Engineer: The target is an ABC transporter domain-containing protein from Olsenella. Its site mixes hydrophobic helix surface with charged side chains and exposed loop backbone, so a binder must cover the greasy parts while satisfying the polar groups it takes out of water. Our binder is a nanobody.

Target sequence: MQDSFITAEGLSQQSPRIQSYRDVNLKLAKGQAHAICAEDRSGKTELLLTLAGRMLPTSGTLRVGGIDVGGLRSLARVRRFASLGFFENVNDVERVLKVSVITSAELGLAGKRSNAMATDAFLESCGLLDTADTRIEALDRYTFDWLGIALGMAHDPKLLVVDDIESSLTEHQSLKLARKLKDLARSTGVTVACGVNDYDIAVSFDSVNCISDEARAQEAAWGRKHAEEVA

Starting nanobody: QVQLQESGGGLVQAGGSLRLSCAASGSNISYFIMGWYRQAPGKQRELVAHSSGGGNTDYADSVKGRFTISRDNAKNTVYLQMNSLKPEDTAVYYCNALEYRSIYSSRSYWGQGTQVTVSS

Modelled complex:
Amino acid sequence: MQDSFITAEGLSQQSPRIQSYRDVNLKLAKGQAHAICAEDRSGKTELLLTLAGRMLPTSGTLRVGGIDVGGLRSLARVRRFASLGFFENVNDVERVLKVSVITSAELGLAGKRSNAMATDAFLESCGLLDTADTRIEALDRYTFDWLGIALGMAHDPKLLVVDDIESSLTEHQSLKLARKLKDLARSTGVTVACGVNDYDIAVSFDSVNCISDEARAQEAAWGRKHAEEVA
Amino acid sequence: QVQLQESGGGLVQAGGSLRLSCAASGSNISYFIMGWYRQAPGKQRELVAHSSGGGNTDYADSVKGRFTISRDNAKNTVYLQMNSLKPEDTAVYYCNALEYRSIYSSRSYWGQGTQVTVSS
Repeated sequence: MQDSFITAEGLSQQSPRIQSYRDVNLKLAKGQAHAICAEDRSGKTELLLTLAGRMLPTSGTLRVGGIDVGGLRSLARVRRFASLGFFENVNDVERVLKVSVITSAELGLAGKRSNAMATDAFLESCGLLDTADTRIEALDRYTFDWLGIALGMAHDPKLLVVDDIESSLTEHQSLKLARKLKDLARSTGVTVACGVNDYDIAVSFDSVNCISDEARAQEAAWGRKHAEEVA
Repeated sequence: QVQLQESGGGLVQAGGSLRLSCAASGSNISYFIMGWYRQAPGKQRELVAHSSGGGNTDYADSVKGRFTISRDNAKNTVYLQMNSLKPEDTAVYYCNALEYRSIYSSRSYWGQGTQVTVSS
């Protein structure tokens, strides 16, 4: 029996100021890549940030990596081992910066060597050395998303959360990135939670966790379609 | 928070050199991506150079080979050495400190600027 790394019961972020995710139930196995499936503006991003110690829920229970999340001290404990990929409006990156400059900065934040040699070695290890002299604004979206994931991994996290990988990507690119996330979880033991809109993409992950009525409807339709194909 | 104070601007003839300094207080610059930007009258502010805490640098194409960004973490100061100056380098030069990938948001801090004027 696999141990759950994240358990959430009745988890909501609903207040007069914020109407976000509602009644979310999760059991996410350690060291696997999990899809969090929902449409845009469903609270998906806020849920991911909550799991990573950057936001509090308003109700329900949440346990992450053995920590019961209930206040600012518990959030800080989760943040020690939880990293983010790129999240719009949260950890925005200056688009005029060179990949090598951003990478050196991230290595320094992680307490690692951050000179040019160390920076190039890191980029080579994740297949990004050829982008070292490229400015962020010149990266294609797939490479941009992968860079964010790679920089998050520089901190050797136990949890990596990745915002919606389908934004501005083809289905092929989304599937390719999903496979890279699964391989990352398998090779490093990191637990990954990744936002996904399309259920057909979500099924490529180790688990699918629908958190909205629309996503649950997609799940049901997907099941009927595959039952019909068998018949 | 960090406060930034530029110095070293002035009037220089074409082909000459200047060294700009940016003294930081309130925080250690080793934790920031430090940069120089410039703004000429009627133009948008543009990147001149960046330096990470680890020494990785980047330059605008228009200044490559002529300008060098450097830092002295012990003095909490960043420099811009400007050689072979041209009239088109005339601008107000601003020091920038970028707190990269803050948990709550990235923050950019700016100095007041120092005028550089290159006469033909």

Analyst: Every structure and binding effect discussed here is computed, and none is measured. Residues are numbered sequentially along each chain, without an antibody numbering scheme. Each mutant is compared with the reference, the best design so far.

Engineer: In the binder's CDR2, Asn56 lies against target Ser100, Val101, Ser104 and Thr119, hydrogen bonding to Ser104. Does Asn56→Asp weaken or strengthen the grip?

Analyst: It weakens the predicted grip, so Asn stays. The mutant has no reliable pose. Asp is nearly the same shape as Asn, which suggests that this largely neutral helical patch disfavors the charge.

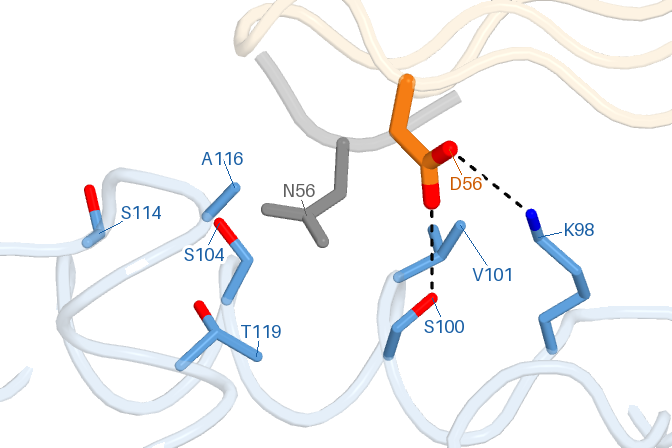
Asn56→Asp is shown near target Ser100, Val101 and Ser104, with the old side chain gray, the new one orange and target residues blue. Only one of the repeated predictions is pictured each time, with dashes for its possible hydrogen bonds; some don't hold up in repeat predictions, and the text doesn't count them.

Engineer: The binder's Tyr104, in CDR3, only grazes target Val90. Suppose someone swaps in Tyr104→Leu. Is that an upgrade?

Analyst: No, a predicted downgrade, and it is dropped. The binder can no longer be placed with confidence, which so faint a contact does not explain.

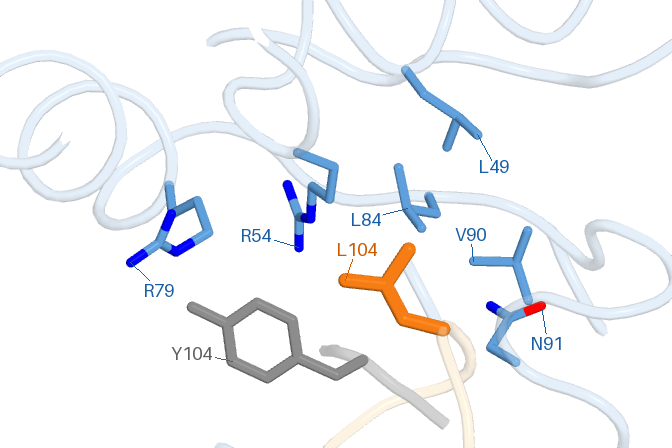
Tyr104→Leu is laid onto the earlier design's pose, near target Arg54, Val90 and Asn91.

Engineer: CDR3's Ser102 brushes the target loop at Val90 and Asn91. Is binding enhanced by Ser102→Asn?

Analyst: Yes, predicted binding is enhanced, and this becomes the reference. Asn102 hydrogen bonds to target Glu106 and, through its own backbone, to Asn91. Binder Ser105 also takes over from Ser106 in bonding to the target's Asp92 backbone. The longer amide probably helps by reaching a polar partner that serine misses.

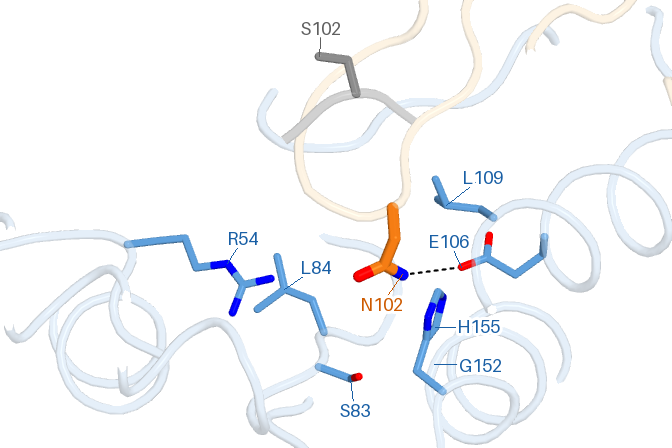
Ser102→Asn is shown with the old binder laid onto the new pose, near target Leu84, Glu106 and Leu109.

Engineer: Could Asn102→Arg, replacing the residue that now bonds to target Asn91 and Glu106, cost the binder some grip?

Analyst: No, the modelled grip tightens, and Arg102 is carried forward. It keeps the backbone bond to target Asn91, forms a salt bridge with Glu106, and hydrogen bonds to the backbones of Leu84 and Gly148. It also rests against target Phe86, Glu106 and Leu109. Arginine seems to suit both sides of this pocket's chemistry, with a long stem for packing and a cationic tip for the carboxylate and backbone carbonyls.

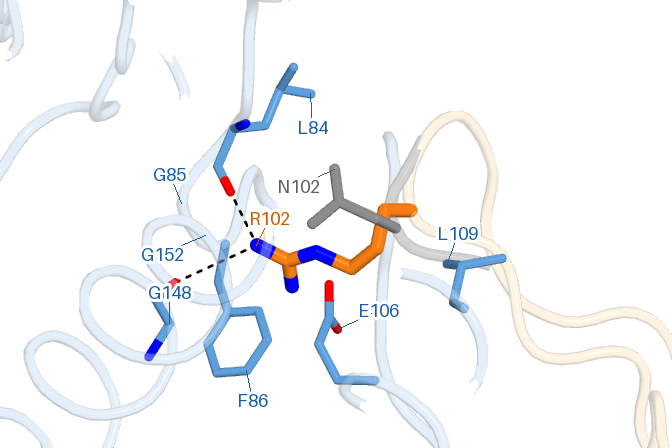
Asn102→Arg is shown among target Leu84, Phe86, Glu106, Leu109 and Gly148.

Engineer: In this reference, binder Asn56 touches target Ser100, Val101 and Ser104, still bonding to the last. Briefly, what is the expected effect of Asn56→Arg?

Analyst: It is expected to diminish binding, so the reference stands. Arg56 does reach target Ala116 and Thr119, hydrogen bond to Ser100 and form a salt bridge with Asp120, though the Ser104 bond goes. Those gains may not repay the cost of confining and partly desolvating a long, charged side chain.

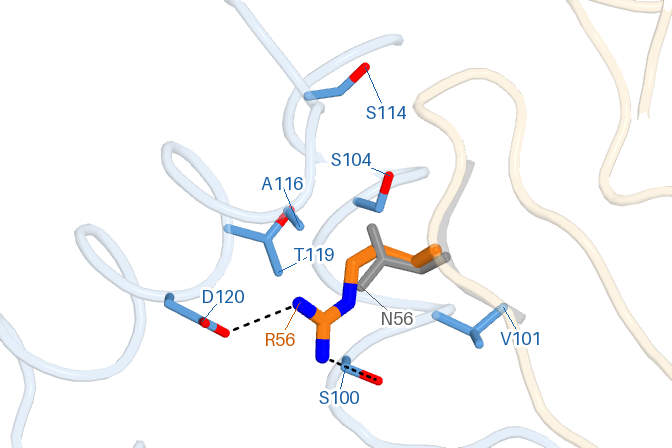
Asn56→Arg is shown with target Ser100, Ala116, Thr119 and Asp120.

Engineer: Ser52 in CDR2 hydrogen bonds to target Ser104. Characterise the binding outcome of Ser52→Asn.

Analyst: Severely impaired binding is predicted, and Ser stays. No dependable pose emerges. The amide may be too large for the space where the hydroxyl meets the helix.

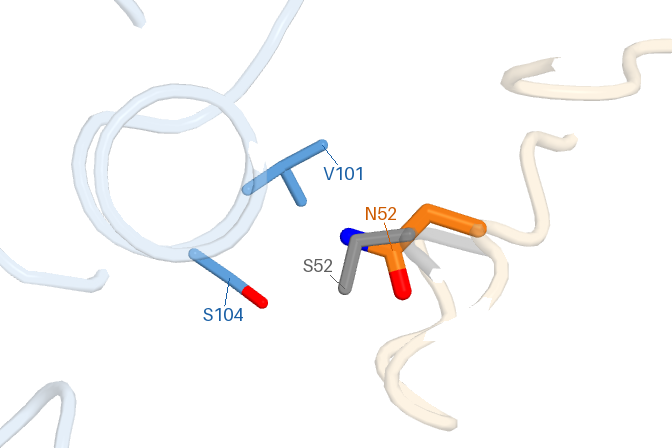
Ser52→Asn is shown beside target Val101 and Ser104.

Engineer: CDR1's Ile33 sits against target Leu97, Val101 and Ala105. Does Ile33→Leu weaken or strengthen the grip?

Analyst: It weakens the computed grip greatly and is not kept. The binder's placement becomes uncertain. Leucine matches isoleucine in size and greasiness, so this patch probably depends on shape, including where the side chain branches.

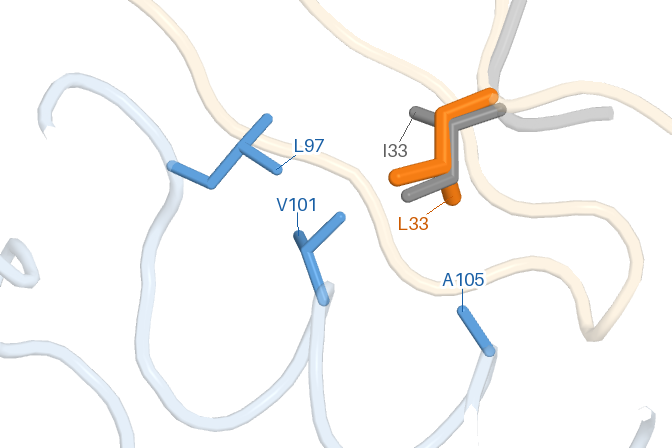
Ile33→Leu is shown against target Leu97, Val101 and Ala105.

Engineer: Asp58 in CDR2 leans on target Lys98 and forms salt bridges with it and Arg135. Would Asp58→Glu be an upgrade?

Analyst: No, a large predicted downgrade, so Asp remains. There is no trustworthy pose to inspect. Since the charge is conserved, the extra methylene plausibly carries the carboxylate out of register with its partners.

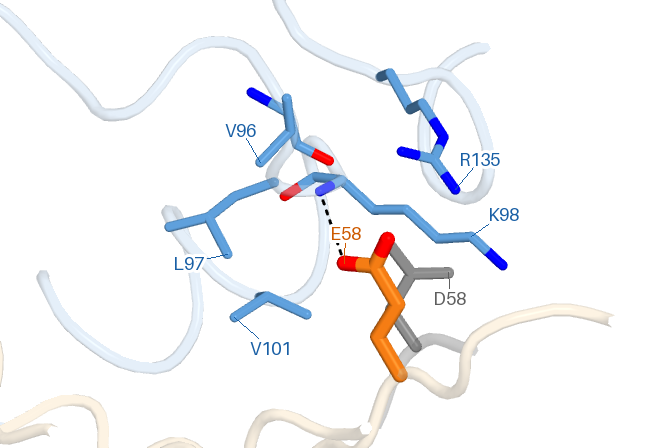
Asp58→Glu is shown near target Lys98 and Arg135.

Engineer: Binder Arg102 pairs with target Glu106, bonds to Leu84, Asn91 and Gly148, and lies along Phe86 and Leu109. Is binding enhanced by Arg102→Met?

Analyst: No, predicted binding is sharply diminished, and Arg stays. The mutant finds no convincing placement. Methionine is long and flexible but has neither the charge nor the side-chain hydrogen bond donors, suggesting that packing alone cannot satisfy this pocket.

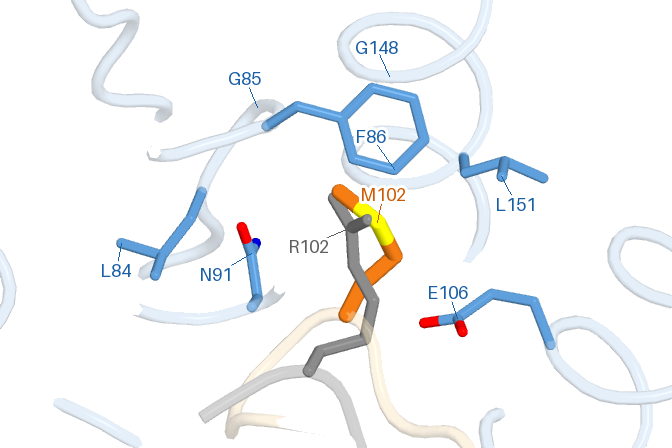
Arg102→Met is shown among target Leu84, Phe86, Glu106 and Gly148.

Engineer: Tyr100 in CDR3 covers target Ile102, Ala105, Glu106 and Leu109, and in this reference hydrogen bonds to Glu106. Could Tyr100→Phe cost some grip?

Analyst: Yes, the modelled grip loosens greatly, so Tyr is retained. The ring still meets target Ile102, Ala105 and Glu106, but the hydrogen bond and the Leu109 contact disappear. Binder Arg102 also loses its backbone bond to target Asn91. The hydroxyl may both anchor the ring and help position the neighbouring loop.

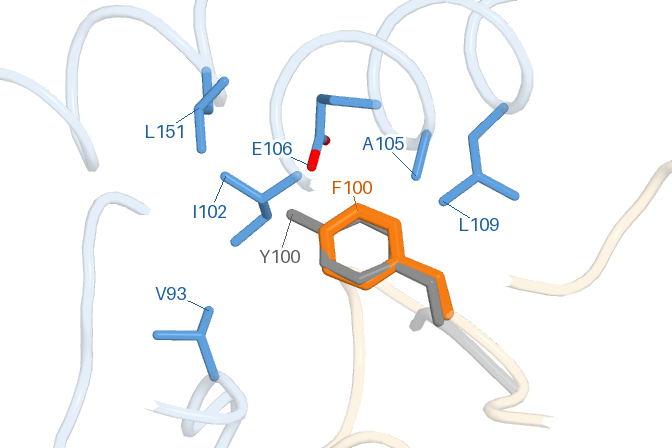
Tyr100→Phe is shown against target Ile102, Ala105, Glu106 and Leu109.

Engineer: Binder Asn56 still contacts target Ser100, Val101 and Ser104, with its hydrogen bond to Ser104. What is the expected effect of Asn56→Val?

Analyst: It is expected to enhance binding greatly, and this mutant becomes the reference. Val56 gives up the hydrogen bond, keeps the packing and adds target Ala116. Given that Asp and Arg both fare worse than Asn, the patch appears to prefer a compact, nonpolar group that is easy to bury.

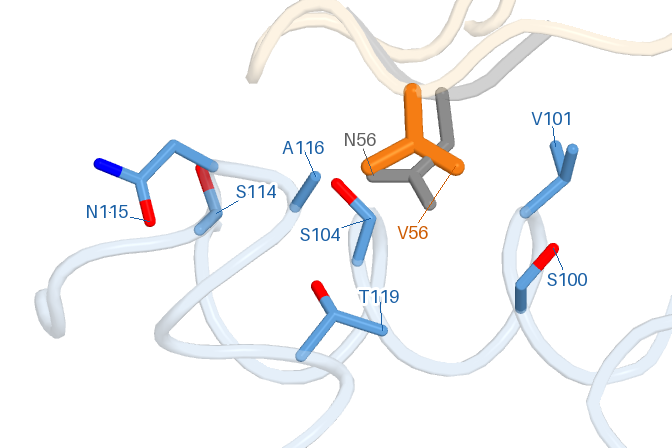
Asn56→Val is shown with target Ser100, Val101, Ser104 and Ala116.

Engineer: Gly54 in CDR2 makes only glancing contact with target Ser104, Ser114 and Asn115. Characterise the outcome of Gly54→Ile.

Analyst: Predicted binding is heavily impaired, and Gly stays. Ile54 settles against target Ser114 and Asn115, while binder Arg102 loses its contact with target Phe86. The added bulk may shift the binder, or the loop may need glycine's backbone freedom.

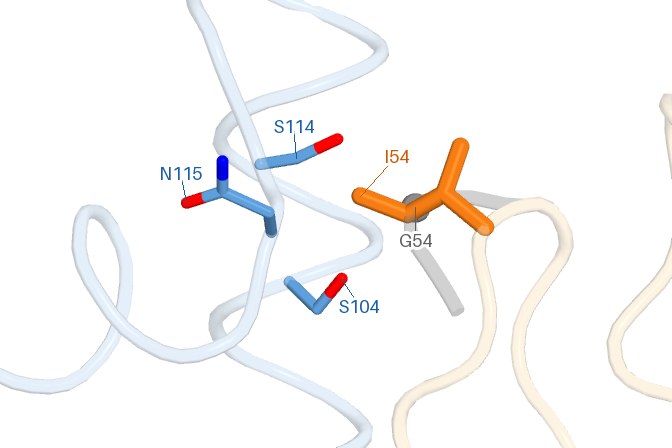
Gly54→Ile is shown near target Ser104, Ser114 and Asn115.

Engineer: CDR3's Leu98 rests on target Glu94 and Leu97. Does Leu98→Ile weaken or strengthen the grip?

Analyst: Neither, the predicted grip is essentially unchanged, and the reference keeps Leu. Ile98 holds target Glu94 but loses Leu97, while binder Ser106 gains a backbone-to-backbone hydrogen bond with target Asp92. The loss and gain may offset each other.

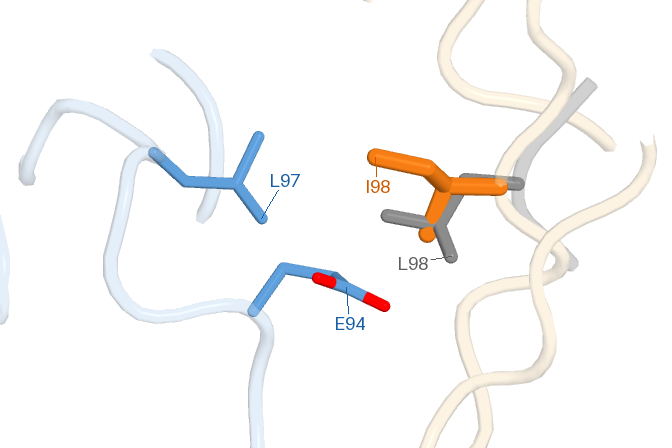
Leu98→Ile is shown beside target Glu94 and Leu97.

Engineer: Binder Tyr104 now skims target Val90 and Asn91. Suppose someone swaps in Tyr104→Asp. Is that an upgrade?

Analyst: No, more of a wash in the predictions, so Tyr stays. Asp104 touches the same residues just as lightly. That fits a peripheral position, though it leaves the earlier leucine result unexplained.

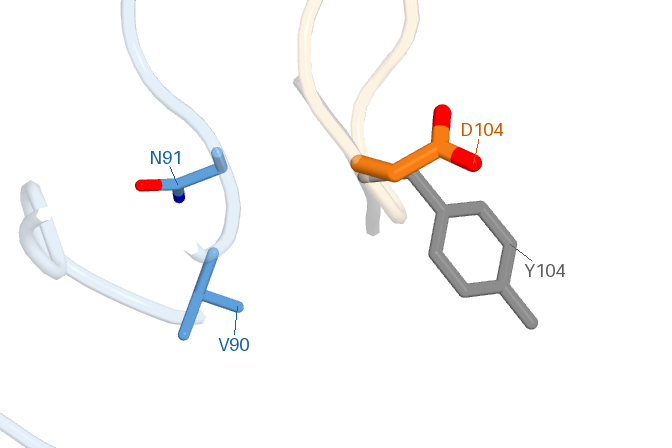
Tyr104→Asp is shown beside target Val90 and Asn91.

Engineer: Binder Ile33 still occupies the patch formed by target Leu97, Val101 and Ala105. Is binding enhanced by Ile33→Phe?

Analyst: No, computed binding is greatly diminished, and Ile is kept. No pose is credible. The ring is probably too bulky, and together with the leucine result this points to a close fit that hydrophobicity alone cannot supply.

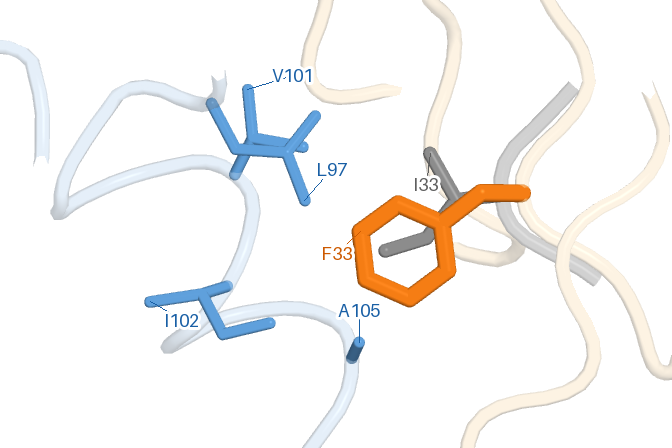
Ile33→Phe is shown against target Leu97, Val101, Ile102 and Ala105.

Engineer: Binder Ser52 retains its hydrogen bond to target Ser104. Could Ser52→Thr cost some grip?

Analyst: No, the predicted grip stays about as before, and the reference keeps Ser. Thr52 preserves the bond and adds packing against target Val101 and Ser104. Binder Leu47 also meets target Val96, and binder Val56 meets target Asn115, with no clear net benefit. Set beside the Asn result, this suggests that a short side chain with a hydroxyl is what matters.

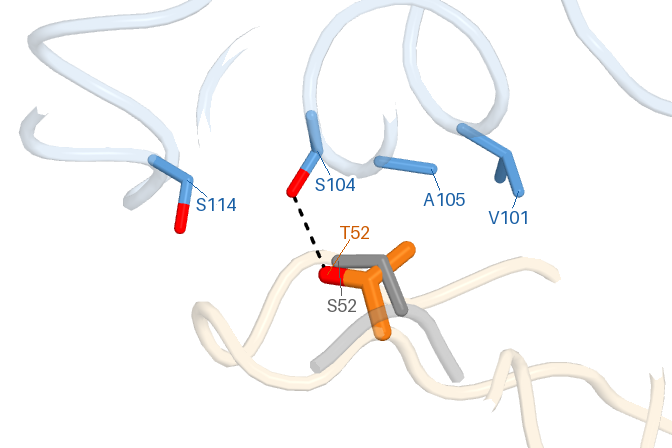
Ser52→Thr is shown near target Val101, Ser104 and Ala105.

Engineer: Which design comes out best overall?

Analyst: The one carrying Asn56→Val/Ser102→Arg, with position 102 reached by way of Asn. It is predicted to bind far better than the start, and its interface is modelled with confidence.

Final nanobody: QVQLQESGGGLVQAGGSLRLSCAASGSNISYFIMGWYRQAPGKQRELVAHSSGGGVTDYADSVKGRFTISRDNAKNTVYLQMNSLKPEDTAVYYCNALEYRRIYSSRSYWGQGTQVTVSS

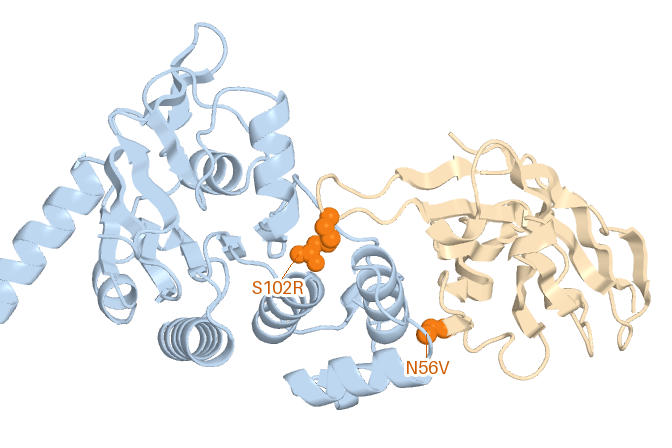
The whole final complex is shown with the target pale blue, the binder pale orange and the side chains from Asn56→Val/Ser102→Arg as orange spheres.

Engineer: What does this target want from a binder?

Analyst: Around target Glu106, the predictions favor hydrogen bond donors that also pack. Binder Arg102 supplies a salt bridge and bonds to the target backbone, while binder Tyr100 supplies a ring and a hydroxyl. Around target Val101, they favor compact, beta-branched hydrophobic residues, namely Ile at binder position 33 and Val at 56. Binder position 52 suits Ser or Thr for bonding to target Ser104, and 58 suits the short carboxylate of Asp for pairing with target Lys98 and Arg135. The binder has more latitude at 98, which takes Leu or Ile, and at 104, which takes Tyr or Asp, although Leu fares worse there.

The predictions disfavor charge at binder position 56, bulk at 54, an amide at 52, and removing the polar tips at 100 and 102. They also warn against assuming that similar residues are interchangeable, since Leu at 33 and Glu at 58 preserve the chemistry but change the geometry, and each carries a large predicted cost.